A leucine on a surface loop stands out at this site on a DUF3857 domain-containing protein from Bacteroidota, offering a nonpolar side chain to the second helix of a 71-residue minibinder. All structures and effects described here are computed predictions, and real binding may differ.

Target sequence: MLKLILILLFGFPGLRTLAQSPDCAKFREGKFRIADTQAGVVTIAERKGMYQTESSEALKAVVRFRVTWQDNCSFTLRLDKVIRNENKIDFPANLEIRVKIIETKDNGYIQEVSSTLAPNTYRVEATRVN

Starting binder: SEEALKKFLEKFEEILKNNPPKKDPKDIKYKRELFFALAFLFGVGPGSPSNYLSPEELDRIFEEEIEKALQ

Predicted structure:
């Protein structure tokens, strides 16, 4: 199995010319729907300036995070303020969400995400909304 | 992790104590949405490779929690 993987990596020079870095700059700010279609979970995230505010109707919660960019396509979210929390969810003060944009589309992007609560990385699509 | 799963279930059960399930399909649908959102937040839902519970496993646990709370 490993030998086959190495052959594929060396055998596709054309993929290298097609595999360009994602254009992450156009998603630096905006309002996005983040949905895991398998779980049916939807979050509305608005990123503006140094903040991202996330709203979840299912959780009846609105949480603001401070955004820190590590590079053009990677940023962290640190808990800044819990704005609404009707179910009294215990958000740890050290809550951190780590995001890497790995693919961009015309109206959205695919991100790899982990957090203080979920250290393993998972992928989820974000779609721009108005 | 097993710790994350325990904390997730404890929180869901606490919420159910403060807002018990009704025999109303709309209430059950909302509580299922809440359950899955909490599973995501606690890192035990779909997309977590090490402590991942499938949607089917989460549905089964949800139904057990609701049935227990309706009794």
């Amino acid at each position: 199995m490993l030998k086959l993987i190495l052959i594929l990596l060396f055998g596709f020079p054309g993929l290298r010319t097609l595999a360009q870095s994602p254009d992450c700059a156009k998603f630096r700010e905006g309002k996005f729907r983040i949905a895991d279609t398998q779980a049916g979970v939807v979050t509305i995230a608005e990123r503006k300036g140094m903040y991202q505010t996330e709203s979840s109707e299912a959780l009846k919660a609105v949480v603001r995070f401070r955004v820190t960019w590590q590079d053009n396509c990677s940023f962290t979210l640190r808990l800044d303020k819990v704005i609404r929390n009707e179910n009294k969810i215990d958000f740890p003060a050290n809550l951190e969400i780590r995001v890497k944009i790995i693919e961009t589309k015309d109206n959205g992007y695919i991100q790899e995400v982990s957090s203080t609560l979920a250290p393993n990385t998972y992928r989820v699509e974000a779609t721009r909304v108005n | 992790s097993e710790e994350a799963l325990k904390k997730f279930l404890e929180k869901f059960e606490e919420i159910l104590k403060n807002n018990p399930p009704k025999k109303d399909p709309k209430d059950i649908k909302y509580k299922r949405e809440l359950f899955f959102a909490l599973a995501f937040l606690f890192g035990v839902g779909p997309g977590s490779p090490s402590n991942y519970l499938s949607p089917e496993e989460l549905d089964r646990i949800f139904e057990e929690e609701i049935e227990k709370a309706l009794q």

That leucine is target Leu59. Each mutant is made from and compared with the baseline, the best design so far.

## Pro49 to Leu

The takeaway for binder Pro49 to Leu is that predicted binding holds steady. This loop proline only grazes target Thr121, whereas leucine lies against Glu112, Thr121 and Arg123 and forms a backbone hydrogen bond with Thr121. The added contact brings no evident benefit, and proline stays.

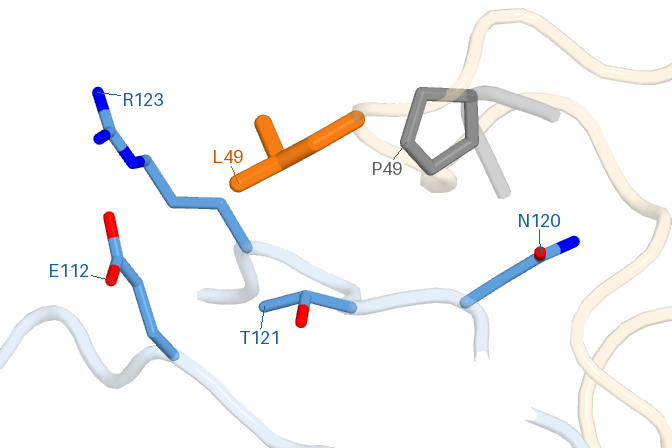
Pro49 to Leu, with the old side chain gray, the new one orange, and target Glu112, Asn120, Thr121 and Arg123 blue. Dashes in these pictures mark polar contacts in a single prediction; only those that persist from model to model count as bonds in the text.

## Phe42 to Leu

Binder Phe42 to Leu is predicted to leave binding essentially unchanged. The phenylalanine, on helix 2, merely brushes target Leu117, and leucine makes no lasting contact, so there seems little to lose. The baseline stands.

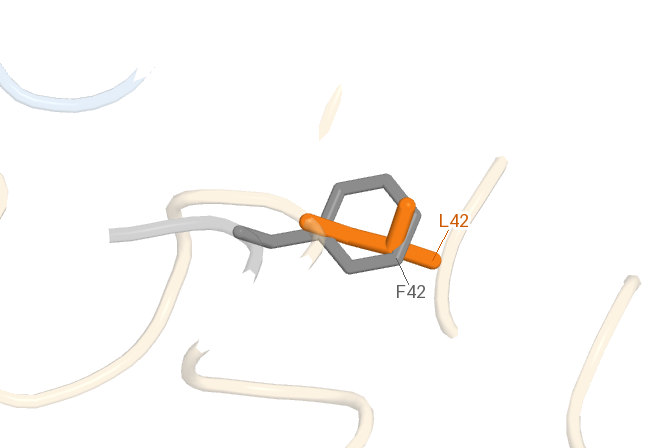
Phe42 to Leu, with no target residue near enough to draw.

## Lys11 to Arg, Tyr30 to Arg

The computed verdict on binder Lys11 to Arg with Tyr30 to Arg is reduced binding. In the baseline, these residues of helices 1 and 2 hydrogen-bond to the backbones of target Lys88 and Ala58, respectively. The mutant cannot be placed reliably on the target, so contacts cannot apportion the loss. Neither mutation is kept.

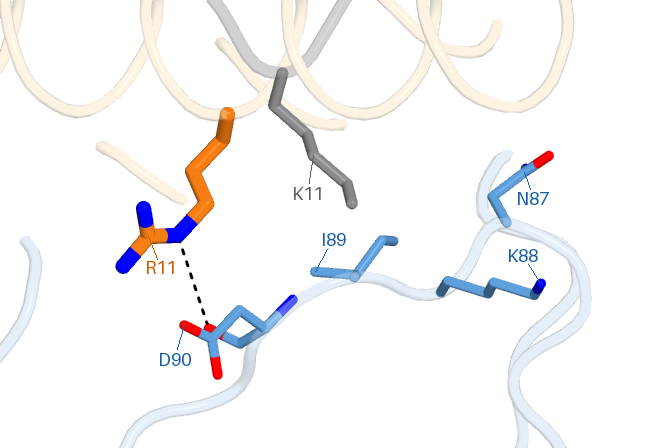
Lys11 to Arg, with target Asn87, Lys88, Ile89 and Asp90.

## Pro55 to Phe

Pro55 to Phe in the binder produces far tighter predicted binding than the baseline. On helix 3, proline scarcely reaches target Gln38, but phenylalanine rests against both Gln38 and Ala39, plausibly burying more of that loop. Binder Phe40 also trades target Tyr122 for Asp36 and Ala39. This mutant becomes the baseline.

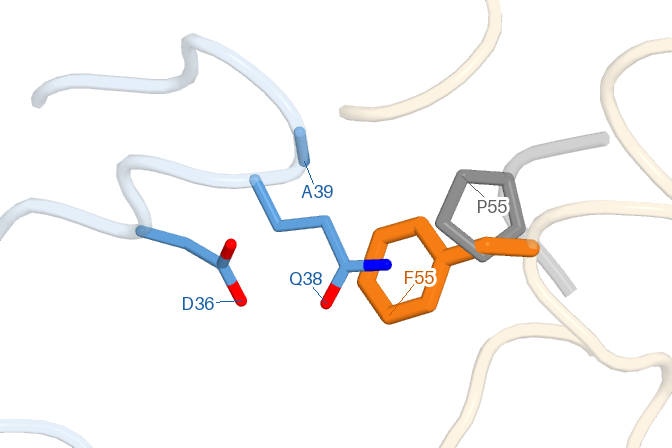
Pro55 to Phe, with target Asp36, Gln38 and Ala39.

## Phe36 to Leu, Phe55 to Tyr

For binder Phe36 to Leu with Phe55 to Tyr, the predicted outcome is a loss of affinity. Leucine, on helix 2, still meets target Ala39. Tyrosine keeps the ring's contacts and adds a hydrogen bond to target Asp36, which loses touch with binder Phe40. The bond may not repay the cost of shedding water, or leucine may cover Ala39 less well. Both mutations are dropped.

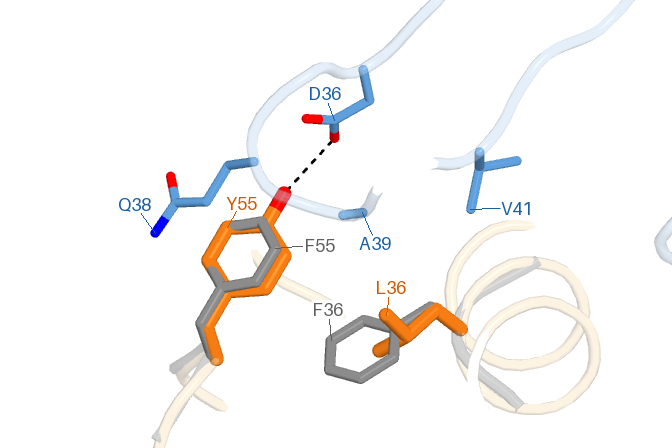
Phe55 to Tyr and Phe36 to Leu, with target Asp36, Gln38, Ala39 and Val41.

## Leu41 to Tyr, Phe42 to Tyr

Binder Leu41 to Tyr with Phe42 to Tyr reads as a gain in predicted affinity. On helix 2, Leu41 contacts only target Leu117, whereas Tyr41 also reaches Ile89, Phe91 and Leu95 and hydrogen-bonds to the Asp90 backbone. Binder Tyr42 remains peripheral. The contacts point to Tyr41, whose ring and hydroxyl suit a nonpolar patch edged by backbone, though its effect is not isolated. Both mutations enter the baseline.

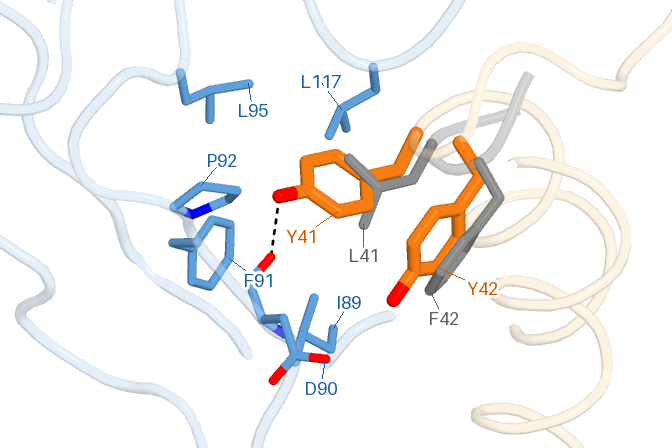
Leu41 to Tyr and Phe42 to Tyr, with target Ile89, Asp90, Phe91, Leu95 and Leu117.

## Ala4 to Val

With binder Ala4 to Val, modelled binding holds steady. Either side chain on helix 1 only skims the target near Leu117, apparently too lightly to matter. Alanine stays.

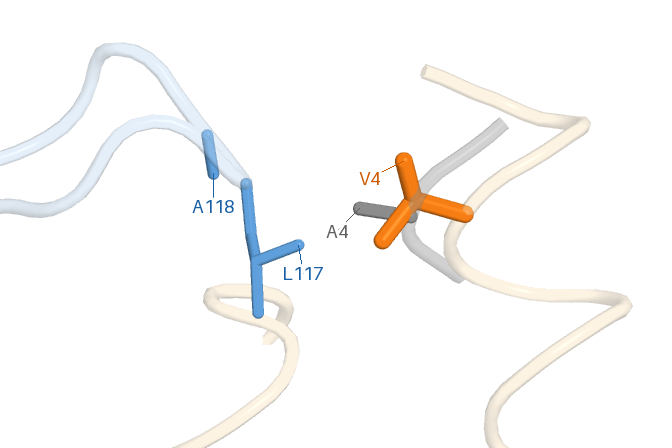
Ala4 to Val, with target Leu117 and Ala118.

## Phe36 to Met

Binder Phe36 to Met is predicted to leave binding about the same. Methionine preserves the contact with target Ala39, suggesting that a ring is not essential here. The baseline keeps phenylalanine.

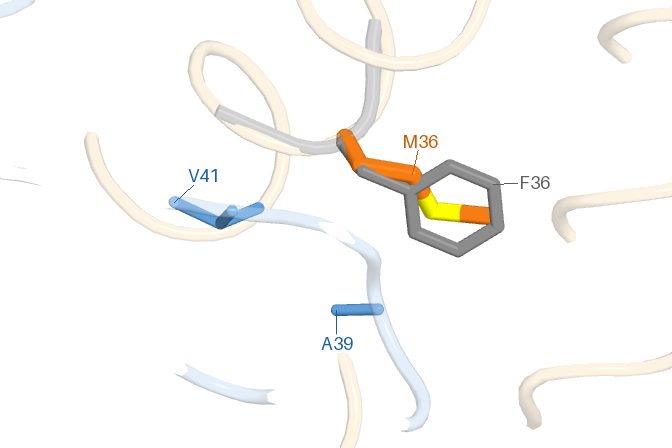
Phe36 to Met, with target Ala39 and Val41.

## Ala4 to Ser, Tyr41 to Leu

The verdict on binder Ala4 to Ser with Tyr41 to Leu is reduced predicted binding. Leucine retains target Phe91 and Leu117 but gives up Ile89, Leu95 and the bond to Asp90. Serine, like alanine, hardly meets the target, so the missing tyrosine is the likelier cause. The baseline stands.

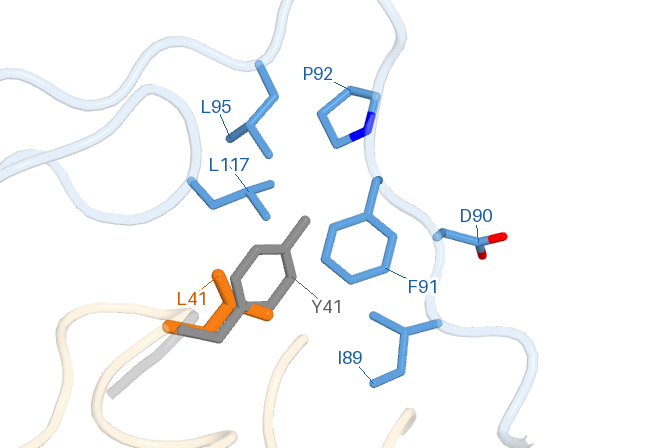
Tyr41 to Leu, with target Ile89, Asp90, Phe91, Leu95 and Leu117.

## Tyr30 to Glu

Compared with the baseline, binder Tyr30 to Glu produces tighter computed binding. Tyrosine's contacts with target Ala58 and Lys60 disappear, and glutamate finds no steady partner, while binder Arg32 gains hydrogen bonds to the backbones of target Gln38 and Ala39. Those bonds, or a loose attraction to Lys60, may account for a gain that the local contacts do not explain. Glutamate is carried forward.

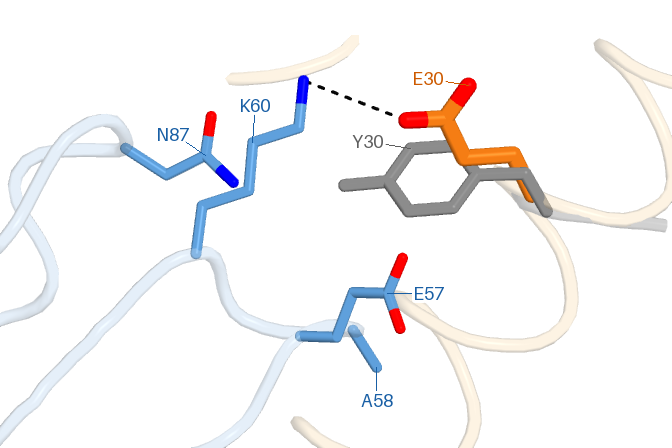
Tyr30 to Glu, with target Glu57, Ala58, Lys60 and Asn87.

## Ser50 to Asn

For binder Ser50 to Asn, the prediction is no real change in affinity. Both polar loop residues make only glancing contact with target Asn120 and Thr121. Serine stays.

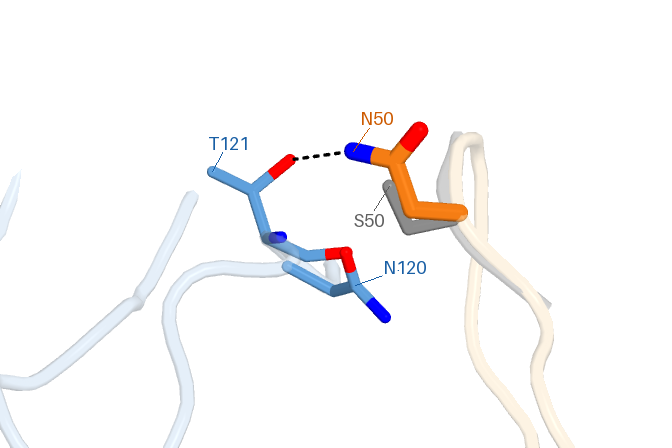
Ser50 to Asn, with target Asn120 and Thr121.

## Phe40 to Arg

Binder Phe40 to Arg is expected to make no real difference to binding. The helix 2 ring lies against target Asp36, Ala39 and Val41; arginine instead forms a salt bridge with Asp36 and leans on Tyr122. Binder Arg32 loses its bonds to the target backbone, so gains and losses may cancel. Phenylalanine is retained.

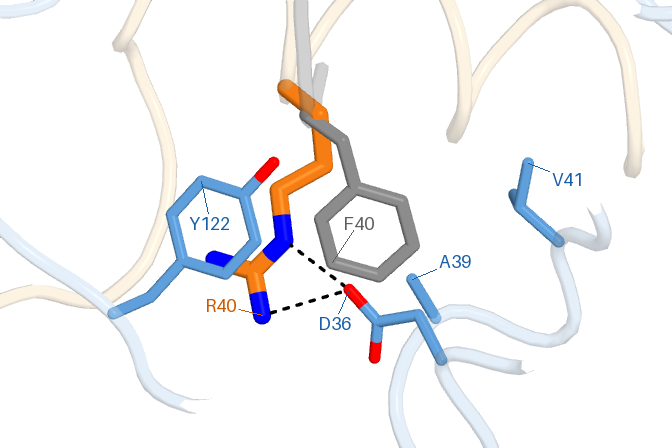
Phe40 to Arg, with target Asp36, Ala39, Val41 and Tyr122.

## Ala37 to Val

The takeaway for binder Ala37 to Val is that predicted binding deteriorates sharply. Both residues touch target Val41 and Leu59, so the partners alone do not explain it. Branched valine may crowd a close fit, and it is also less suited to a helix. Alanine stays.

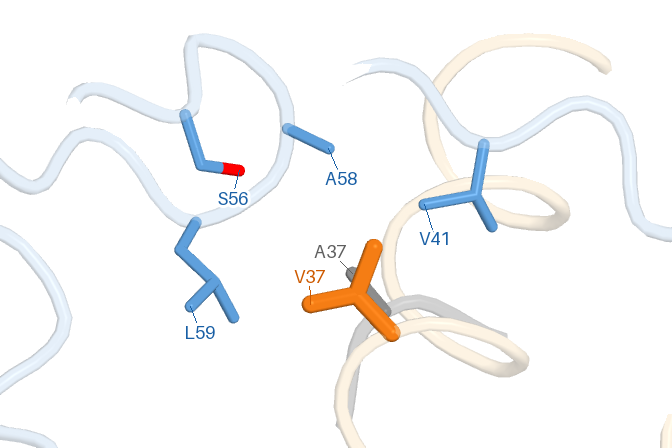
Ala37 to Val, with target Val41, Ser56, Ala58 and Leu59.

## Leu38 to Val, Phe40 to Tyr

Binder Leu38 to Val with Phe40 to Tyr is predicted to weaken binding greatly. Leucine on helix 2 nestles against target Leu59 and Ile89, which the shorter valine hardly reaches. Tyrosine hydrogen-bonds to target Asp36 but leaves Ala39 and Val41. Since position 40 tolerates arginine, valine is the stronger suspect, although the effects are not separated. Neither is kept.

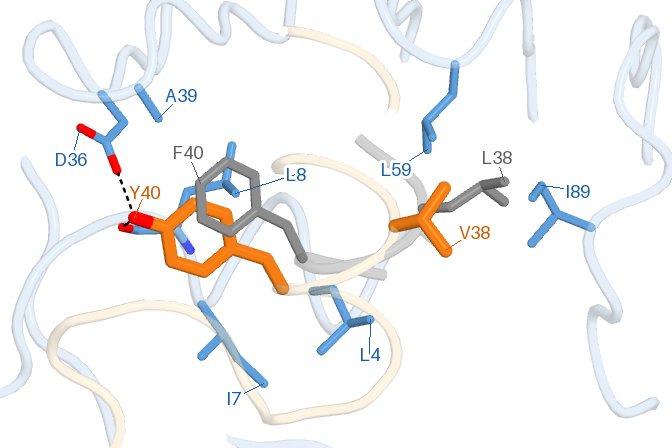
Phe40 to Tyr and Leu38 to Val, with target residues including Asp36, Ala39, Leu59 and Ile89.

## Leu34 to His

The computed verdict on binder Leu34 to His is much reduced binding. This helix 2 position abandons target Leu59 for Ala58, hydrogen-bonding to its backbone. A polar bond appears to be a poor substitute for nonpolar cover on Leu59, and the baseline stands.

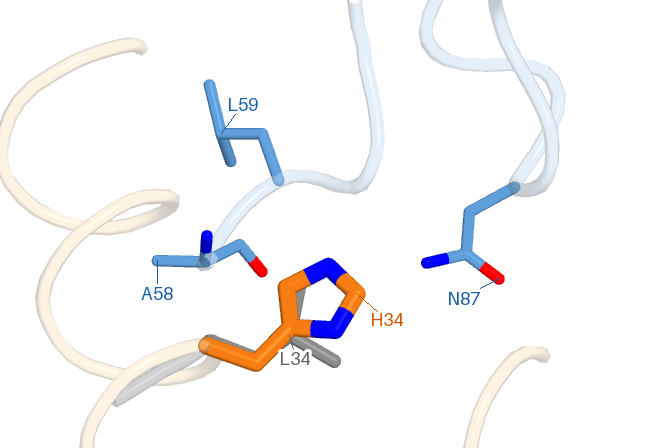
Leu34 to His, with target Ala58, Leu59 and Asn87.

## Leu38 to Phe

Leu38 to Phe in the binder produces far looser predicted binding than the baseline. Leucine fits against target Leu59 and Ile89, but no dependable arrangement emerges for the mutant. The ring may be too bulky, though no contacts are available to confirm it. Leucine stays.

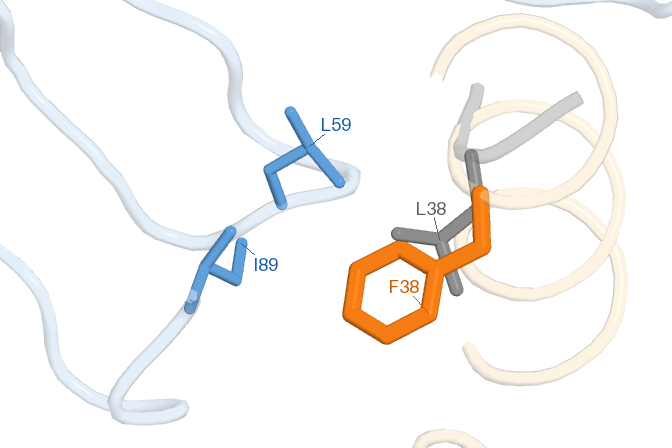
Leu38 to Phe, with target Leu59 and Ile89.

## Ile15 to Glu

For binder Ile15 to Glu, the predicted outcome is a loss of affinity. Both side chains sit against target Asn87 from helix 1, so contacts offer no clear reason. Partly burying a charge may be the cost. Isoleucine is retained.

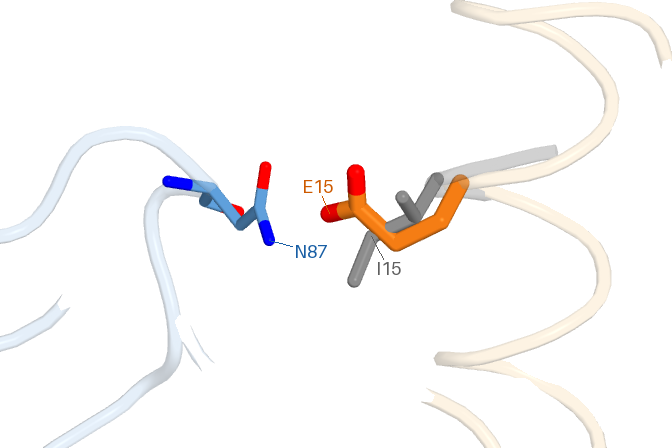
Ile15 to Glu, with target Asn87.

## What the target favors

The best design combines binder Tyr30 to Glu, Leu41 to Tyr, Phe42 to Tyr and Pro55 to Phe. Its interface is confidently modelled, and its predicted binding is far better than that of the starting binder.

Final binder: SEEALKKFLEKFEEILKNNPPKKDPKDIKEKRELFFALAFYYGVGPGSPSNYLSFEELDRIFEEEIEKALQ

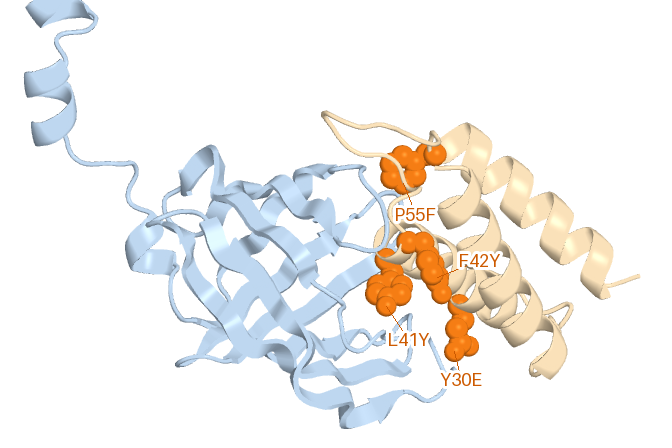
The final complex, with the target pale blue, the binder pale orange, and side chains that differ from the start as orange spheres.

The predictions favor a closely fitted nonpolar face on helix 2, with binder Leu34, a small Ala37 and Leu38 gathered around target Leu59. On the flanks they favor aromatic rings: binder Phe55 against target Gln38 and Ala39, and probably binder Tyr41 among target Ile89, Phe91 and Leu117, bonded to the Asp90 backbone. At binder position 30, glutamate is preferred to tyrosine despite lacking a steady contact.

Binder positions 4, 36, 40, 42, 49 and 50 tolerate the single mutations tried. The predictions argue against histidine at 34, valine at 37, a larger or probably a shorter side chain at 38, and negative charge at 15. They give no reason to trade a good nonpolar fit for an extra hydrogen bond.